The target was a DUF4279 domain-containing protein from Gammaproteobacteria.

Target sequence: MTIKSRETPVNPDYPTCDECYANLMIYPKYIHPDEVSSLLQLEPTKKNIVGTKITSSSGRTREIKIAGWLLSSENYVNSKDIRDHLDWLLNKISKSSEGLKQLQNTDKVTMRIDCVWRSIAWHGGPTLWPEQMKIMSDLGLECSFDIYFVGEE

Starting minibinder sequence: MKREEVRSFLNRAAASILMDSPEEIAKFSSLELVNEIIEPVEATGMYPPSIYERLLEAKRILEQ

The two are predicted to dock like this:
């Protein structure tokens, strides 16, 4: 069913939005990020492997201490409407429901959908439709919002 | 953020993001410290963008 008469239609030039994107963020704890990729049959846009060394410009070496697996719509969806980003992301992960459930049943593993939403004004925020919310609910995924305002005035 | 708040913010960010002790944090100037925090944030990509924006704001203040 295609919904065309909602109060807030999808608008790639969504008012007050400067930039937005959606992320699936998985903190797999003791599971290697490559195993996450195998379980989900998906490649991440970024992964953090415990023990990987980062050398700062001061010469100090630090190690990544927290495993991470990230799949982001950033740079793949050209829209200021978070629903376009969520549709892209949720469509890619909807086939991975069994892998997601396995991870969700694994001790200390956490995950969420995170929506980044940057306002050009002093106010604003994204709109979700019931369809995005239902898919996230069916996949067992909480959704958080990192909304911030870049107006300097 | 106000200039007088910058060091306190950086100390808190370093403790949580870098997991550095207060003694290790104290060895950096404020400008050195902001760069120490920004680099892992950029490399890992798993921190809220709002924190990154505040780090950039802090850096701009320190460079003035």
């Amino acid at each position: 069913m295609t919904i065309k008469s909602r109060e807030t239609p999808v608008n790639p030039d969504y008012p007050t939005c400067d930039e937005c994107y959606a992320n699936l963020m998985i903190y797999p704890k003791y599971i290697h990020p490559d195993e996450v990729s195998s379980l989900l049959q998906l490649e991440p846009t970024k992964k953090n492997i415990v023990g990987t060394k980062i050398t700062s410009s001061s010469g100090r070496t630090r190690e990544i201490k927290i495993a991470g697996w990230l799949l982001s719509s950033e740079n793949y969806v050209n829209s200021k409407d978070i629903r376009d980003h969520l549709d892209w992301l949720l469509n890619k992960i909807s086939k991975s429901s069994e892998g997601l459930k396995q991870l969700q049943n694994t001790d200390k593993v956490t995950m969420r959908i995170d929506c980044v939403w940057r306002s050009i004004a002093w106010h604003g925020g994204p709109t979700l439709w019931p369809e995005q919310m239902k898919i996230m609910s069916d996949l067992g995924l909480e959704c958080s919002f990192d909304i911030y305002f870049v107006g300097e005035e | 953020m106000k200039r007088e708040e910058v060091r306190s913010f950086l100390n808190r960010a370093a403790a949580s993001i870098l997991m550095d002790s207060p003694e290790e944090i104290a060895k950096f100037s404020s400008l050195e410290l902001v760069n120490e925090i920004i680099e892992p944030v950029e490399a890992t990509g798993m921190y809220p963008p709002s924190i990154y924006e505040r780090l950039l704001e802090a850096k701009r203040i320190l460079e003035q």

All structures here were computed rather than measured, and every binding outcome is a prediction drawn from them.

With Met19Phe, the first round's edit, binding was expected to stay level with the starting design. This loop methionine had grazed target Lys65 and Ile66, while phenylalanine rested against Lys65. The closer contact brought no evident benefit, so the starting sequence remained the working design.

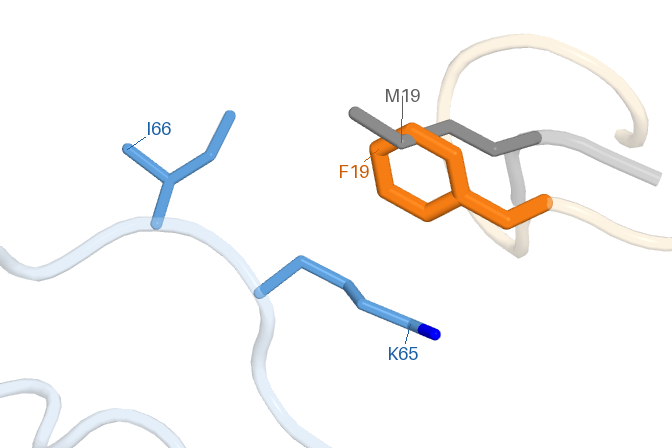
Met19Phe beside target Lys65 and Ile66, with the old side chain gray, the new one orange and target residues blue. Each close-up shows one of several predicted models, with close polar atoms joined by dashes; some don't hold up in repeat predictions, and the text doesn't count them.

Glu39Lys with Met46Leu was predicted to make the binder looser than the working design, and neither was kept. In helix 3, Glu39 had hydrogen-bonded to target Ser57, while loop residue Met46 lay against target Met25, Tyr27, Gly68 and Leu70. The variant could not be placed reliably; either the charge reversal or leucine's branched shape may have been responsible.

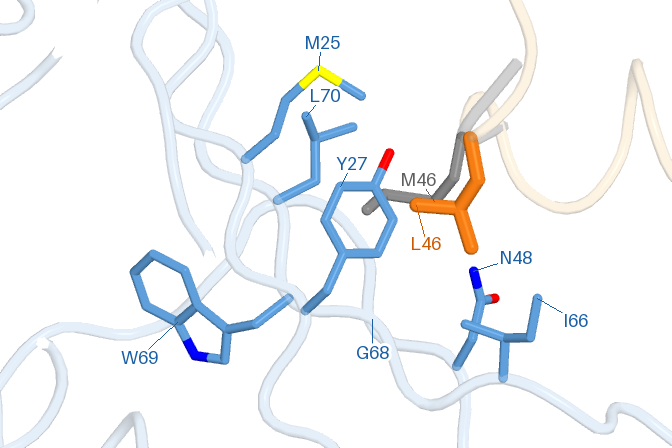
Met46Leu overlaid on the earlier pose, near target Met25, Tyr27, Gly68 and Leu70.

Owing to Met19Leu and Met46Trp, the complex was predicted to weaken, and both were dropped. No dependable pose emerged. Tryptophan may have been too bulky for the patch that held the binder's flexible Met46, though its effect could not be separated from the other edit.

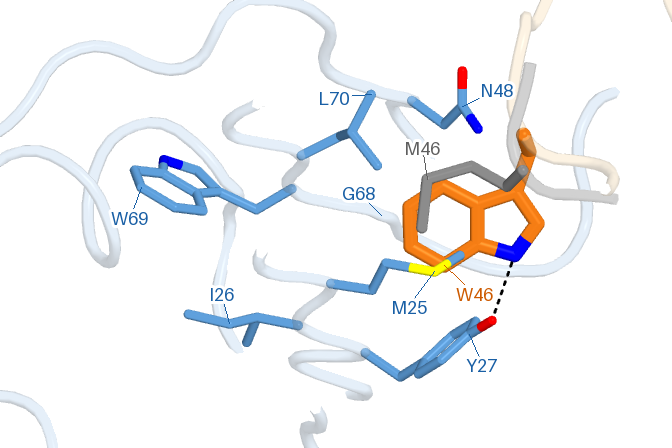
Met46Trp among target Met25, Tyr27, Trp69 and Leu70.

According to the model, Leu18Asp with Ser50Arg likely diminished binding, so the working design stood. Leu18 in helix 1 had leaned on target Arg62, and loop residue Ser50 had hydrogen-bonded to target Asp146. Both new charges looked complementary to those partners, yet the pose was uncertain, a reminder that opposite charges also need suitable geometry.

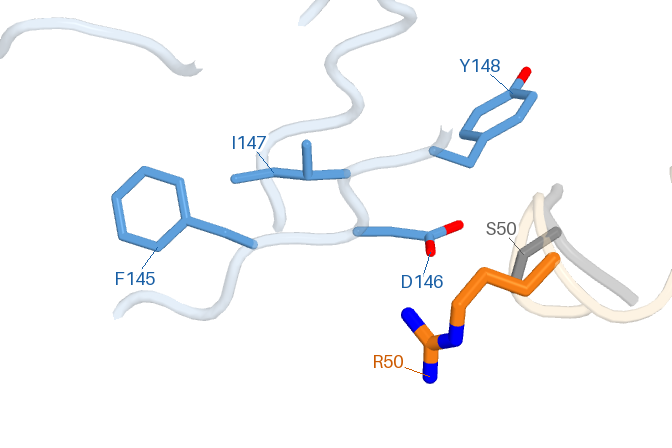
Ser50Arg overlaid on the earlier pose, beside target Asp146 and Tyr148.

The modeled complex suggested that Glu39Tyr with Thr44Trp left binding essentially unchanged. In helix 3, Tyr39 traded hydrogen bonds with target Ser57 for one to the Thr55 backbone. Binder Trp44 kept the backbone bond to target Asn48 and spread across Ile54, Arg62, Glu63 and Ile64. However, binder Met46 lost touch with target Met25. Gains and losses may have cancelled, and the pair was not adopted.

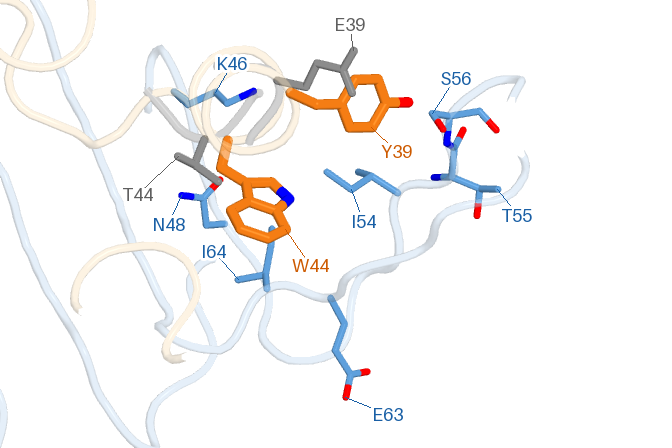
Thr44Trp and Glu39Tyr near target Asn48, Ile54, Thr55 and Ile64.

The variant with Glu24Ile and Glu42Lys was predicted to bind less avidly than the working design and was set aside. The glutamates, in helices 2 and 3, had lightly touched target Arg60 and Lys46, respectively. The new contacts were unresolved, but removing acids near these basic residues plausibly cost electrostatic attraction.

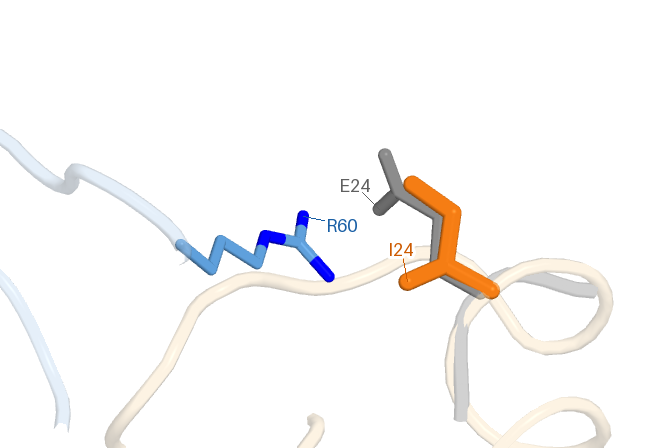
Glu24Ile overlaid on the earlier pose, beside target Arg60.

Once Ser50Asn and Glu57Arg were introduced, binding was expected to increase. Asn50 kept the backbone bond to target Asp146 but lost serine's side-chain bond, and position 57 in helix 4 had no steady contact before or after. Elsewhere, binder Tyr47 gained packing against target Met25 and backbone hydrogen bonds to Tyr27 and Arg112, while binder Met46 lost its bond to Tyr27. The benefit may thus have been indirect, and neither edit could be credited alone. Both entered the working design.

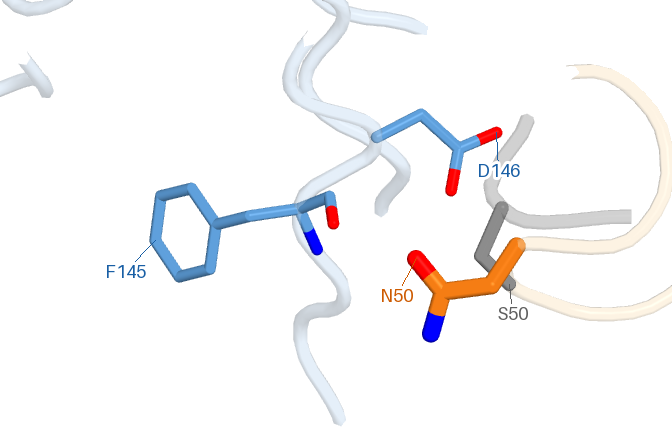
Ser50Asn near target Phe145 and Asp146, with the old binder overlaid on the new pose.

Phe28Met with Glu53Gln was predicted to make the binder tighter, and both were carried forward. In its loop, Met28 only skimmed target Arg60, against which phenylalanine had rested. In helix 4, Gln53 kept glutamate's contact with target Tyr148 and added packing against Asp146 and a hydrogen bond to Arg118. Binder Tyr47 also gained a bond to target Asp114. A neutral amide may sit more easily beside an aspartate, but this round did not isolate that effect.

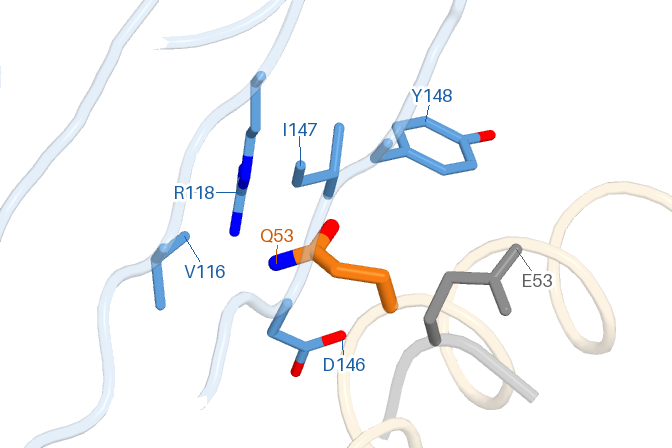
Glu53Gln beside target Arg118, Asp146 and Tyr148.

With Glu36Tyr and Tyr52Asn, the complex was predicted to weaken greatly, and the pair was discarded. Glu36 in helix 3 had hydrogen-bonded to target Ser56 and Ser58 and formed a salt bridge with Arg62, whereas Tyr52 in helix 4 had hardly reached the target. Losing the carboxylate seemed the likelier cause, although there was no trustworthy pose to check.

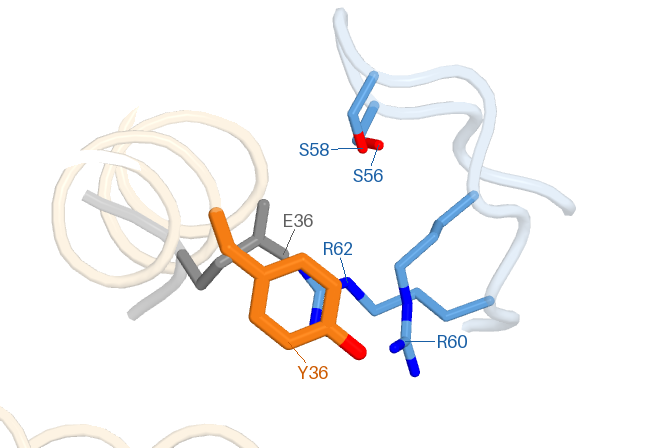
Glu36Tyr near target Ser56, Ser58, Arg60 and Arg62.

From what the model showed, Pro40Trp likely enhanced binding by a large margin. This helix 3 proline had only brushed target Arg62, but tryptophan lay against Ile54, Arg62 and Ile64. Binder Glu36 also gained a salt bridge to target Arg60, as binder Glu24 lost its own. The broad ring presumably covered an underused nonpolar surface, and removing proline may have steadied the helix. The edit joined the working design.

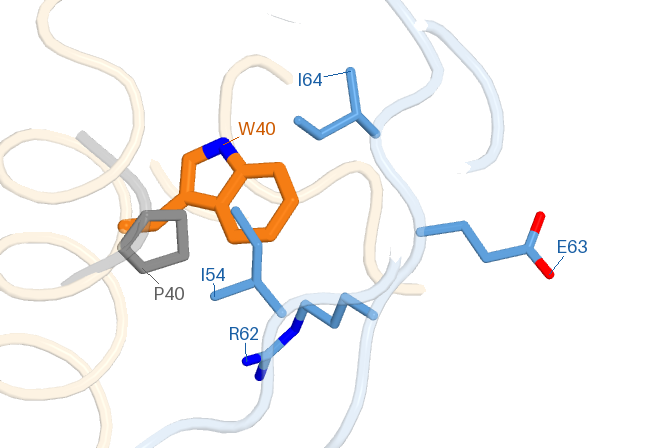
Pro40Trp beside target Ile54, Arg62, Glu63 and Ile64.

The modeled complex indicated that Gly45Met loosened binding, so glycine stayed. Methionine pressed against target Lys46, which the loop glycine had scarcely touched, but the hydrogen bonds from binder Glu42 to that lysine and from binder Tyr47 to target Asp114 disappeared. Glycine may permit a backbone shape that positions its neighbors.

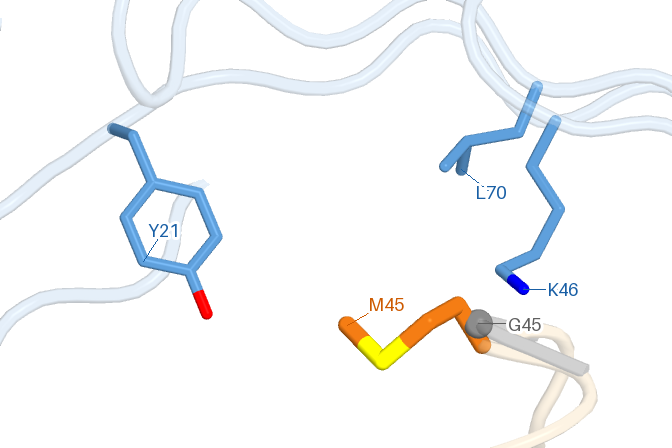
Gly45Met near target Tyr21, Lys46 and Leu70.

The variant carrying Met46Tyr and Ile51Ala was predicted to hold the target less firmly and was not retained. Met46 had nestled among target Met25, Ile26, Tyr27, Gly68, Trp69 and Leu70, whereas tyrosine met only Tyr27 and Ile66. Position 51 in helix 4 remained marginal to the interface, so a poorly fitting ring was the more plausible explanation.

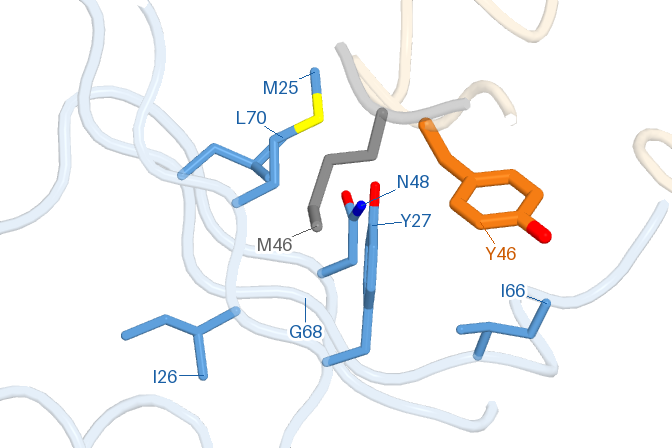
Met46Tyr among target Met25, Tyr27, Ile66 and Leu70.

After the reversion Gln53Glu, binding was expected to stay level with the working design. Glutamate formed a salt bridge to target Arg118 in place of glutamine's packing against Asp146, Ile147 and Tyr148, and the pose shifted. The two arrangements appeared comparable, which cautioned against crediting glutamine alone for the earlier gain. Gln53 was kept.

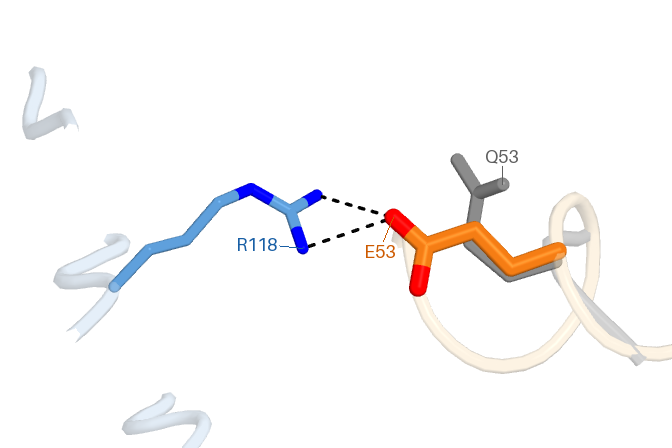
Gln53Glu beside target Arg118, with the old binder overlaid on the new pose.

As modeled, Met28Arg with Tyr52Trp likely produced a looser binder, and neither was adopted. Trp52 turned a faint contact with target Asp146 into packing and a backbone hydrogen bond. However, where binder Met28 had by now settled against target Arg60, arginine put a positive charge near both Arg60 and Arg62. That repulsion may have outweighed any gain.

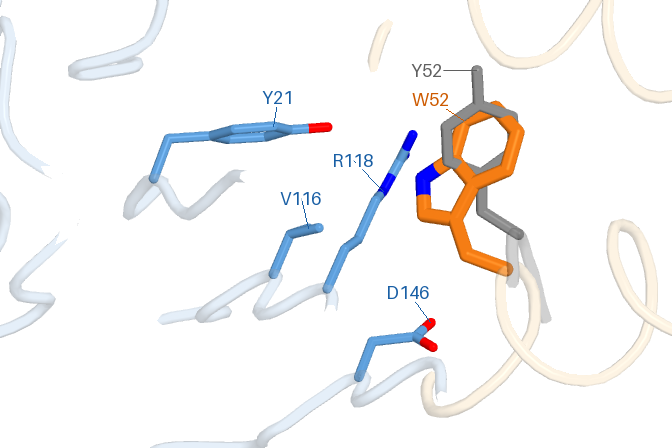
Tyr52Trp near target Tyr21, Val116, Arg118 and Asp146.

With Pro49Gln, the complex was predicted to hold about as well as before. The loop proline had rested on target Arg112 and Ser144, while glutamine met Val116 and made a backbone bond to Asp146. Binder Tyr47 lost its contacts with target Met25 and Tyr27, suggesting an even trade overall. Proline remained.

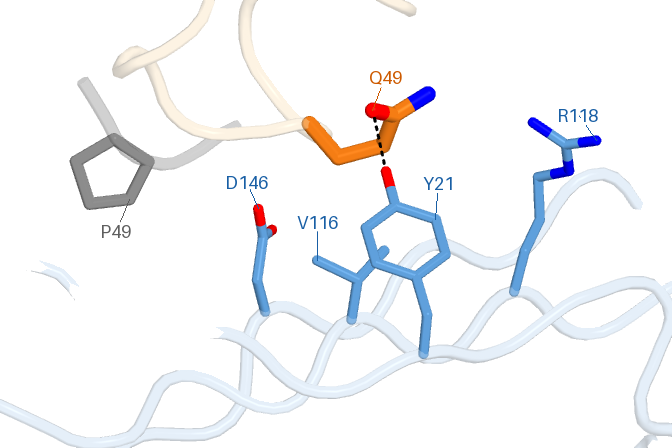
Pro49Gln near target Val116 and Asp146, with the old binder overlaid on the new pose.

The Thr44Asp variant was expected to bind far less avidly than the working design and was rejected. Aspartate kept the backbone bond to target Asn48 and added one to Lys46, but threonine's packing against Asn48 vanished. The pose shifted, and binder Glu36 lost its salt bridge to target Arg60. Since tryptophan had been tolerated here in an earlier pair, the trouble was probably charge in a partly nonpolar site rather than size.

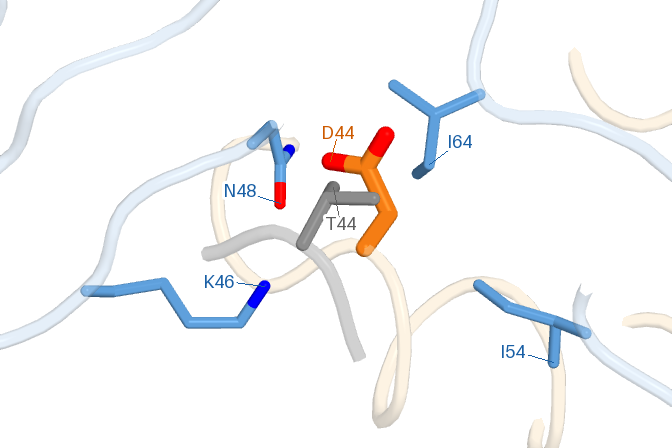
Thr44Asp beside target Lys46, Asn48, Ile54 and Ile64.

The best design overall carried Phe28Met, Pro40Trp, Ser50Asn, Glu53Gln and Glu57Arg. It was predicted to bind far better than the start, with a confidently modeled interface.

Final sequence: MKREEVRSFLNRAAASILMDSPEEIAKMSSLELVNEIIEWVEATGMYPPNIYQRLLRAKRILEQ

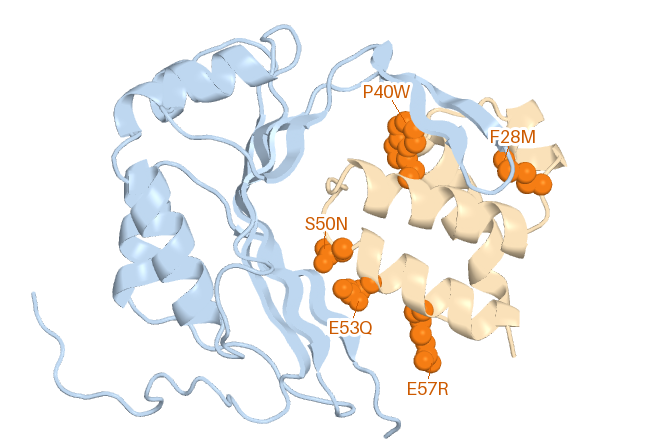
The final complex, with the target pale blue, the binder pale orange and side chains that differ from the start as orange spheres.

The predictions favored a large aromatic side chain at binder position 40, covering target Ile54, Arg62 and Ile64, the only gain traced to a single edit. Around it they favored acids, with binder Asp20 and Glu36 pairing with the target's loop arginines, and binder Glu36 and Glu39 bonding to its serines. Flexible methionine at binder position 46 suited the patch around target Met25, Tyr27 and Leu70, while binder Tyr47 supplied hydrogen bonds to target Tyr27, Arg112 and Asp114. In helix 4, position 53 accepted glutamine or glutamate, and the binder's own Arg60 reached target Tyr148 and Glu152.

The predictions disfavored aspartate at binder position 44 and methionine in place of Gly45. Less certainly, because those edits came in pairs, they also argued against replacing binder Glu36 or Met46 and against placing positive charge near target Lys46, Arg60 or Arg62.